User: What surface does this minibinder cover on its target, a DUF2284 domain-containing protein from Katanobacteria?

Target sequence: MPQSLLKEGRLDIKSIAREVFFRGPVEVVCQPRIIRPLCAAAFYKHSKGCPNLGIKAGCPPRASLFTGVFEPEVYVVAVKFDLAEYVAKKRLEHSNWTQRALENPRHWQGHVRSILREACETRCRVYPDYVSVTNAEAMGVNLTDTLRNVGIILEWPPRKAVYQVSLLAKPKKCPQSG

Starting binder: GEIFIAKVDDNIYLIYDDEELKIFNAKTGKYLDPPEHIKPLAPFFRGLSKDEKQKAVEHLARRLWENPSYDEILKKN

Predicted starting complex, target first:
């Protein structure tokens, strides 16, 4: 008897293809004029808003930007998740669900973020002065254009694959030393 | 002025037009009110070049799609 019939409603997300990329060094595309919508969106996802550097009274706007906090040698860690495969298998379990219900990020985001976190931790053991930056867009980074600079083209809207991305960067020893 | 459009999903478009951010449902032919976290962002577009406006609309459309609750947010309108 097929395993799927014995475990109704149980898709093993670990069976879905995914790929981890490590790319760099990359020229980070920082576009502060575009980031204002990004800061507002990040605010809704963070109870306290942008990083402390952007909140502290008297801090220069430069101090809340990626290039003001981090050295220029930056690496990309990305996880590609096969969304098309996931949706196809999920449809076998839920033939009456809408496309959006099948592909909803709530089903796979946590799993993919866990893989990304582990990949970043592995790389930071090799680059111990580097930290993982998971909200680079809130710091003014255009991730779409930055990923293009390392050969990763984001699909719009996602149909085949989705990506979760972190930057690995080295904090400046003195961010205000200029 | 010029209209800037990005696809959020099969029938859902994010549009910057007439200094406003709008959501259009192509299946129903209706405009919807944008989500509360998107609506206040329209003023930030005024200072952007045409290329920057298109990039901003595309980015916001992606962030909307990535929100697990975006379809519930849209239903409130």
């Amino acid at each position: 008897m097929p395993q799927s019939l014995l475990k109704e409603g149980r898709l093993d997300i670990k069976s879905i293809a995914r790929e981890v990329f490590f790319r760099g060094p990359v020229e980070v595309v920082c576009q502060p004029r575009i980031i204002r919508p990004l800061c507002a969106a990040a605010f809704y996802k963070h109870s306290k808003g942008c990083p402390n550097l952007g909140i502290k009274a008297g801090c220069p706007p430069r101090a809340s930007l990626f290039t003001g906090v981090f050295e220029p040698e930056v690496y990309v860690v990305a996880v590609k998740f096969d969304l098309a495969e996931y949706v196809a298998k999920k449809r076998l379990e839920h033939s009456n669900w809408t496309q959006r219900a099948l592909e909803n990020p709530r089903h796979w985001q946590g799993h993919v973020r866990s893989i990304l976190r582990e990949a970043c931790e592995t790389r930071c053991r090799v680059y111990p002065d580097y930290v993982s930056v998971t909200n680079a867009e809130a710091m003014g980074v255009n991730l779409t254009d930055t990923l293009r600079n390392v050969g990763i083209i984001l699909e719009w809207p996602p149909r085949k694959a989705v990506y979760q991305v972190s930057l690995l960067a080295k904090p400046k020893k003195c961010p205000q030393s200029g | 002025g010029e209209i800037f459009i990005a696809k959020v999903d099969d029938n859902i478009y994010l549009i910057y037009d007439d200094e406003e951010l709008k959501i259009f449902n192509a299946k129903t032919g209706k405009y919807l009110d944008p989500p509360e976290h998107i609506k206040p962002l329209a003023p930030f577009f005024r200072g952007l070049s045409k290329d920057e406006k298109q990039k901003a609309v595309e980015h916001l459309a992606r962030r909307l799609w990535e929100n697990p609750s975006y379809d519930e947010i849209l239903k409130k309108n």

Expert: It covers a helical stretch from the target's Arg33 to Leu38, helical residues including Arg100, Glu103 and Glu137, and a loop from Trp156 to Arg159. All structures and binding effects here come from computer prediction, not laboratory measurement. Each trial is compared with the baseline, the best design so far.

User: The first trial changes the binder's glutamate 36 to aspartate and arginine 62 to aspartate. Glu36, in a loop, has no steady contact; Arg62, in helix 2, rests on the target's Trp156. Would this variant lose grip?

Expert: No, its predicted grip stays about the same. Asp36 remains free and Asp62 still meets Trp156, suggesting that this contact needs no positive charge.

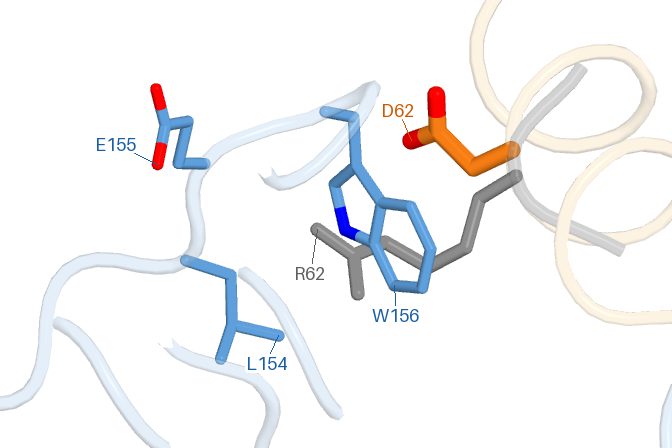
Arginine 62 to aspartate near the target's Trp156, with the old side chain gray, the new one orange and target residues blue. Throughout, dashed lines are the polar contacts of just the one model drawn; only those that persist from model to model count as bonds in the text.

User: Classify the effect on binding of glutamate 36 to tyrosine with leucine 48 to glutamine. Leu48, in a loop, lies against the target's Arg33.

Expert: Essentially unchanged, as modelled. Tyr36 finds no steady partner and Gln48 only grazes the target's Arg33 and Ile34, so the leucine's packing seems dispensable.

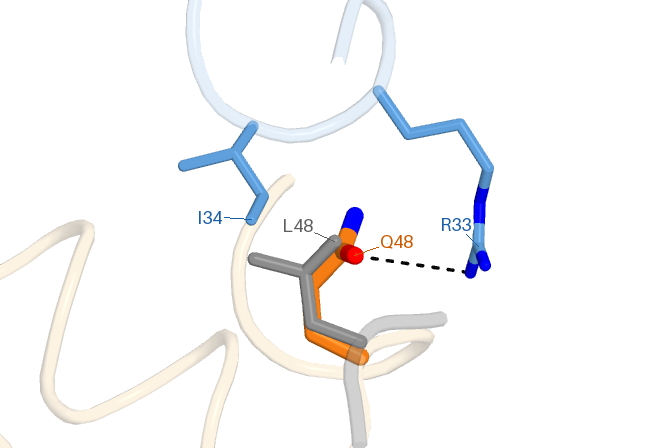
Leucine 48 to glutamine beside the target's Arg33 and Ile34.

User: Serine 69, in helix 3, brushes the target's Arg106. Does serine 69 to aspartate make the association less stable?

Expert: No, predicted stability is about the same. Asp69 forms a salt bridge with Arg106, but the cost of shedding water may cancel the attraction.

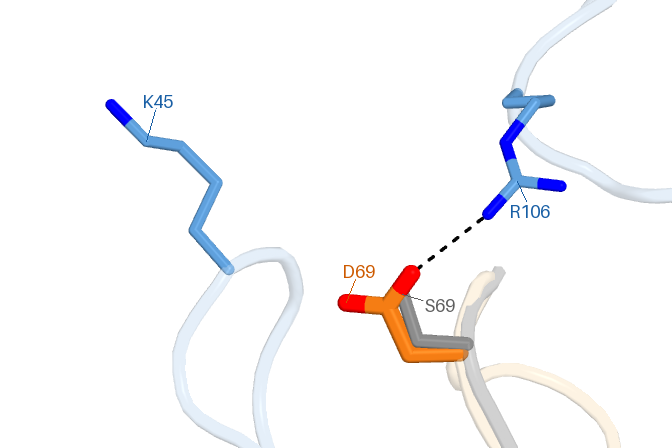
Serine 69 to aspartate with the target's Lys45 and Arg106.

User: Leucine 41, in helix 1, sits on the target's Pro37. Could leucine 41 to phenylalanine give a tighter hold?

Expert: No, the computed hold stays similar. The ring lies against the target's Leu38 and Ala41 instead, apparently trading one nonpolar contact for another.

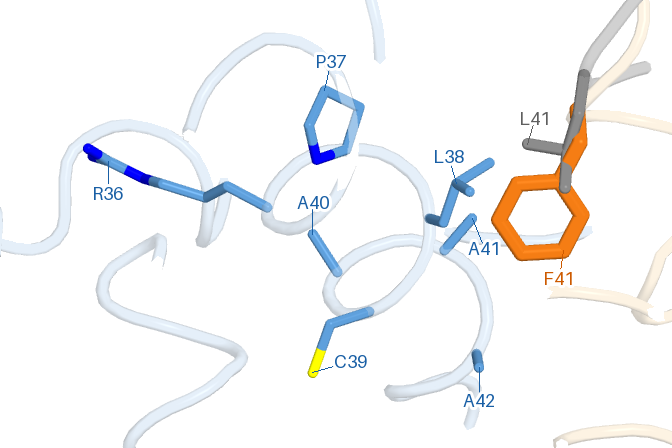
Leucine 41 to phenylalanine near the target's Pro37, Leu38 and Ala41.

User: Leucine 60, in helix 2, has no steady contact, while Leu48 meets the target's Arg33. With leucine 48 to proline and leucine 60 to asparagine, would the binder lose grip?

Expert: Yes, its predicted grip loosens. Pro48 touches the target's Ile34, and Asn60 its Leu38 and Ala42. The binder's Gly47 loses its backbone hydrogen bond to Arg33, and its Asp9 loses a salt bridge to Arg159. Proline may distort the loop, or asparagine may suit nonpolar neighbors poorly; the pair cannot be separated.

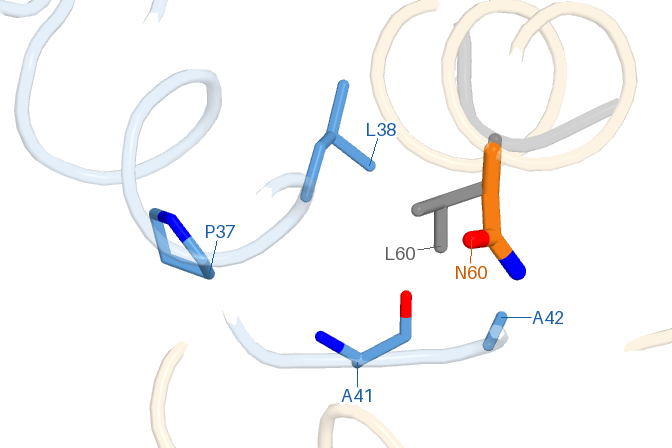
Leucine 60 to asparagine near the target's Leu38 and Ala42.

User: Classify leucine 41 to asparagine with tyrosine 70 to phenylalanine. Leu41 meets the target's Pro37; Tyr70, in helix 3, leans on its Arg100.

Expert: Predicted binding is about unchanged. Asn41 has no steady contact, while Phe70 stays on Arg100. Neither the leucine's packing nor the tyrosine's hydroxyl appears essential.

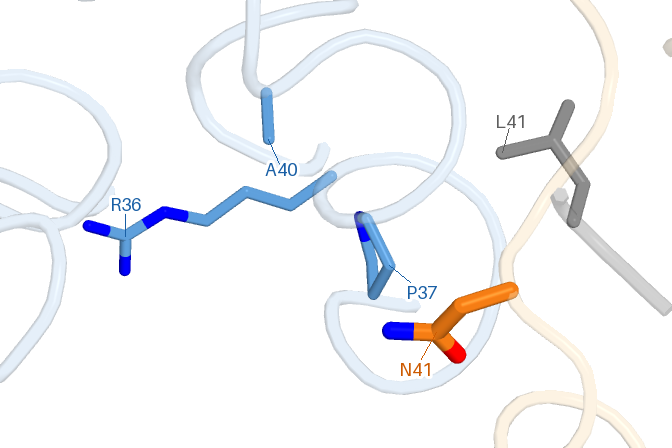
Leucine 41 to asparagine near the target's Pro37 and Ala40.

User: Lysine 7, in strand 1, touches the target's Pro157 and makes a backbone hydrogen bond with its Trp156. Does lysine 7 to arginine destabilize the association?

Expert: No, modelled stability is similar. Arg7 keeps Pro157 but loses the hydrogen bond and approaches the target's like-charged Arg159. The binder's Asp9 loses both its Arg159 bridge and an unfavorable approach to the target's Glu103, changes that may partly offset each other.

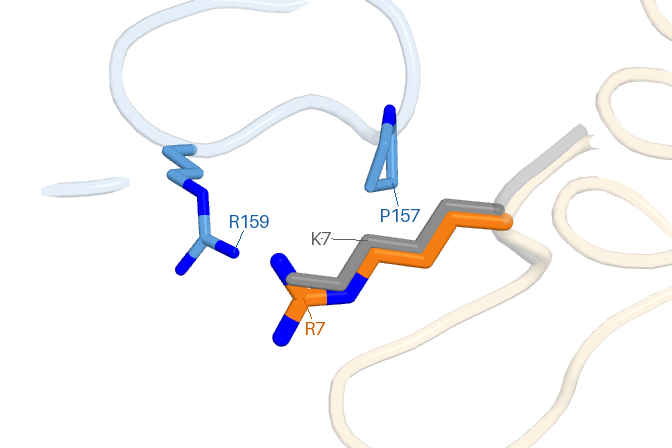
Lysine 7 to arginine beside the target's Pro157 and Arg159.

User: Histidine 59, in helix 2, presses against the target's Leu38 and Glu137. Could histidine 59 to glutamine tighten the hold?

Expert: Yes, a tighter hold is predicted, and this becomes the baseline. Gln59 packs against the target's Ile35 and hydrogen-bonds to its Thr144, while the binder's Arg63 now covers Leu38. The flexible amide probably suits this partly polar site better than a ring, outweighing lost polar contacts at the binder's Asp9 and Glu66.

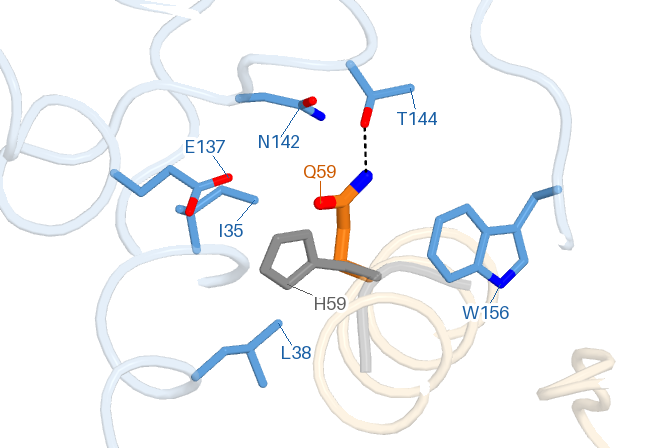
Histidine 59 to glutamine among the target's Ile35, Leu38, Glu137 and Thr144.

User: Aspartate 10, in a loop, pairs with the target's Arg159; leucine 64, in helix 2, has no steady contact. Would aspartate 10 to methionine with leucine 64 to isoleucine cost grip?

Expert: No, the expected grip is much the same. Met10 lies along Arg159, perhaps making up for the salt bridge by packing, and Ile64 finds no steady partner.

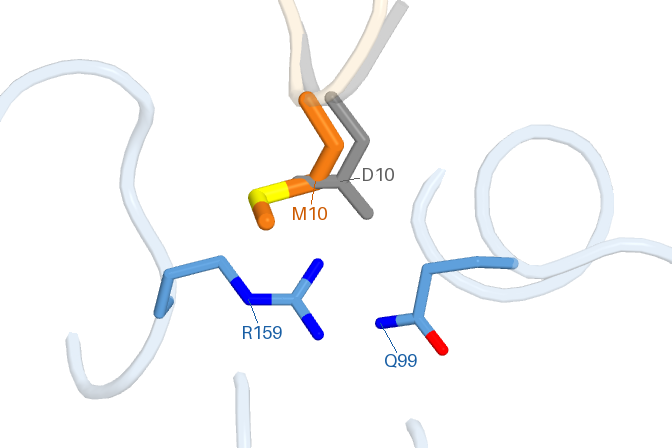
Aspartate 10 to methionine near the target's Gln99 and Arg159.

User: Leu48 still rests on the target's Arg33. Classify the effect of leucine 48 to glutamate.

Expert: Predicted binding decreases. Glu48 touches the target's Ile34 and forms a salt bridge with Arg33, but the binder's Glu52 and Gly47 lose their bonds to that arginine. The new acid seems to compete with a better arrangement. The weaker proline variant also loses the Gly47 bond, whereas the tolerated glutamine variant keeps it.

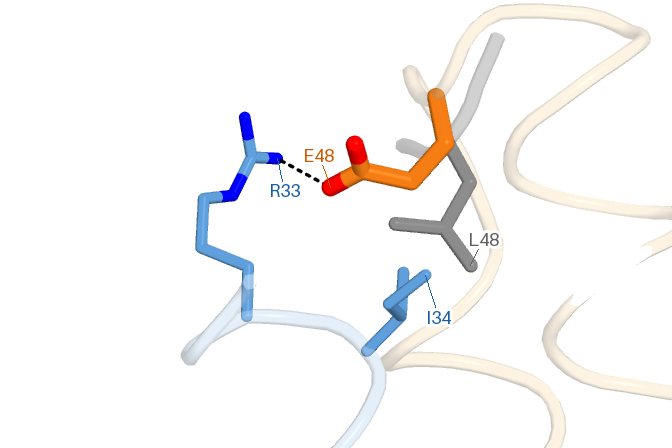
Leucine 48 to glutamate beside the target's Arg33 and Ile34.

User: Glutamate 52, in helix 2, bridges to the target's Arg33 and touches its Ile34. Proline 68, in helix 3, meets the target's Tyr44 and Arg106, with backbone hydrogen bonds to Asn104 and Arg106. Does glutamate 52 to serine with proline 68 to glycine make the association less stable?

Expert: Yes, far less stable in the prediction. Ser52 keeps Ile34 without the bridge, and Gly68 merely skims the target's Arg100. The binder's Trp65 and Asn67 also lose hydrogen bonds. The missing charge, a floppier backbone or both could be responsible.

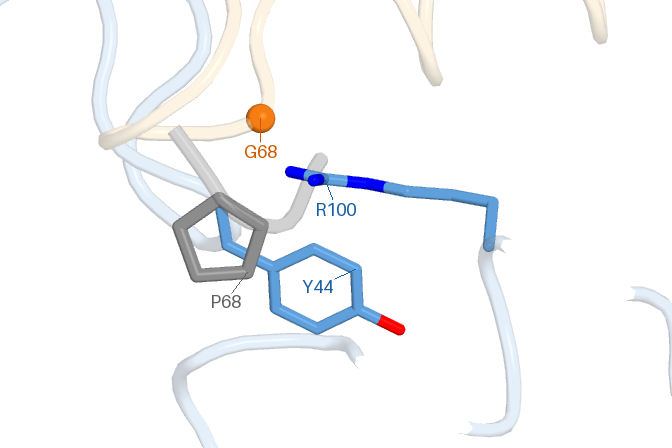
Proline 68 to glycine near the target's Tyr44 and Arg100, with the old binder laid onto the new pose.

User: Could glutamate 52 to isoleucine alone, at that same Arg33 and Ile34 contact, tighten the hold?

Expert: No, the predicted hold is far looser. Ile52 still touches the target's Ile34 but cannot pair with Arg33, and the binder's Gln59 slips off Ile35. Serine and isoleucine both lack the charge, which points to the salt bridge as an anchor.

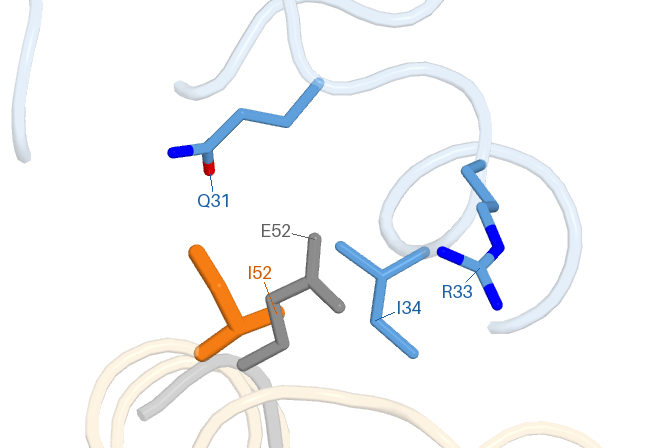
Glutamate 52 to isoleucine near the target's Gln31, Arg33 and Ile34.

User: Asparagine 67, in a loop, makes a backbone hydrogen bond with the target's Arg100. Would asparagine 67 to histidine loosen the grip?

Expert: No, the computed grip stays about the same. His67 lies against the target's Ala42, Phe43 and Tyr44, hydrogen-bonding to the Tyr44 backbone. The binder's Asp71 gains a bond to the target's Asn104, while its Pro68 leaves Asn104 and Arg106. Gains and losses seem to balance.

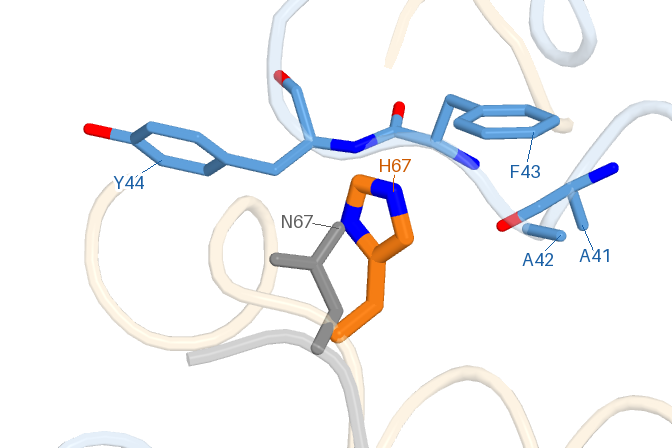
Asparagine 67 to histidine beside the target's Ala42, Phe43 and Tyr44.

User: Classify lysine 55 to isoleucine with asparagine 67 to histidine. Lys55, in helix 2, touches the target's Ile34 and bridges to its Asp145; Asn67 bonds to Arg100.

Expert: Predicted binding increases, and both replacements enter the baseline. Ile55 gives up the bridge but stays on Ile34, while His67 now only brushes Arg100. Since His67 alone changes little, the gain likely comes from matching nonpolar Ile55 to Ile34, though it may depend on the pairing.

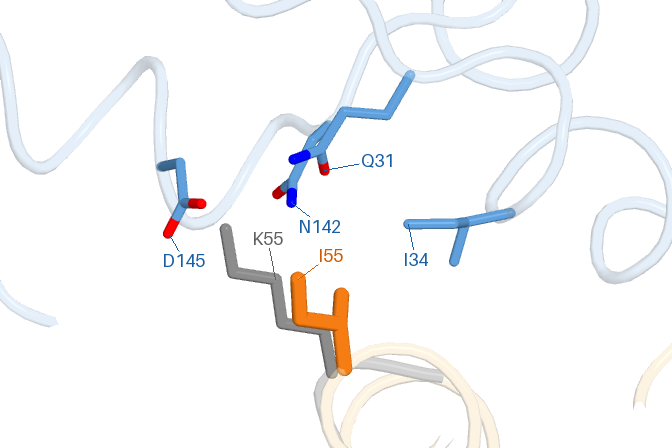
Lysine 55 to isoleucine near the target's Ile34 and Asp145.

User: Tyr70 rests on the target's Arg100. Does tyrosine 70 to phenylalanine alone make the association less stable?

Expert: No, predicted stability is about the same. Phe70 keeps the contact, again suggesting that the hydroxyl adds little.

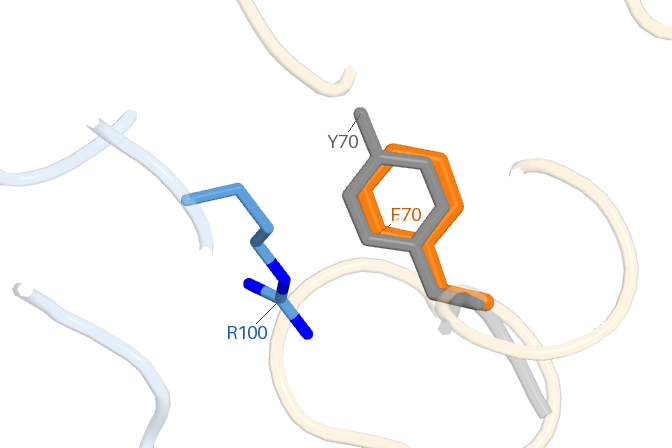
Tyrosine 70 to phenylalanine beside the target's Arg100.

User: Which design is best overall?

Expert: The one carrying histidine 59 to glutamine, lysine 55 to isoleucine and asparagine 67 to histidine, which is predicted to bind far better than the start, with a confidently modelled interface.

Final binder: GEIFIAKVDDNIYLIYDDEELKIFNAKTGKYLDPPEHIKPLAPFFRGLSKDEKQIAVEQLARRLWEHPSYDEILKKN

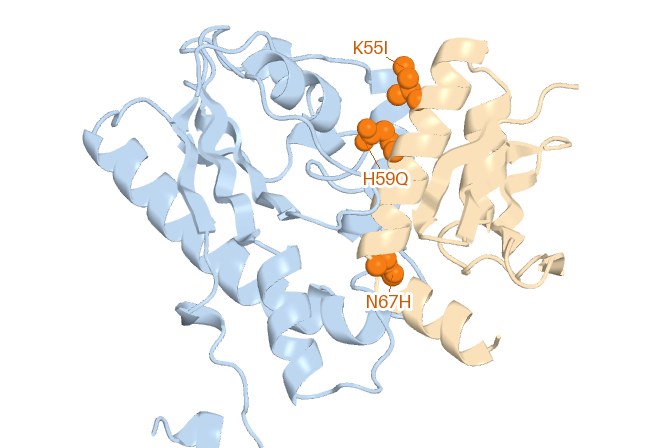
The final complex, with the target pale blue, the binder pale orange and side chains that differ from the start as orange spheres.

User: What does this target want from a binder?

Expert: The predictions favor a well-matched helix 2: glutamate at 52 for the target's Arg33, nonpolar isoleucine at 55 for Ile34, alongside His67, and glutamine at 59 for Ile35 and Thr144. The binder's Arg63 pairs with the target's Glu137, and its Trp65 packs among Pro105, Trp108 and Pro158, though neither is tested by replacement. Either aromatic ring tried at 70 suits Arg100, and binder positions 36, 41 and 62 appear tolerant.

The predictions argue against removing the charge at 52, placing a competing acid at 48, or disturbing the Gly47 backbone bond to Arg33. A new salt bridge is no assurance of better predicted binding, especially when it displaces an existing one.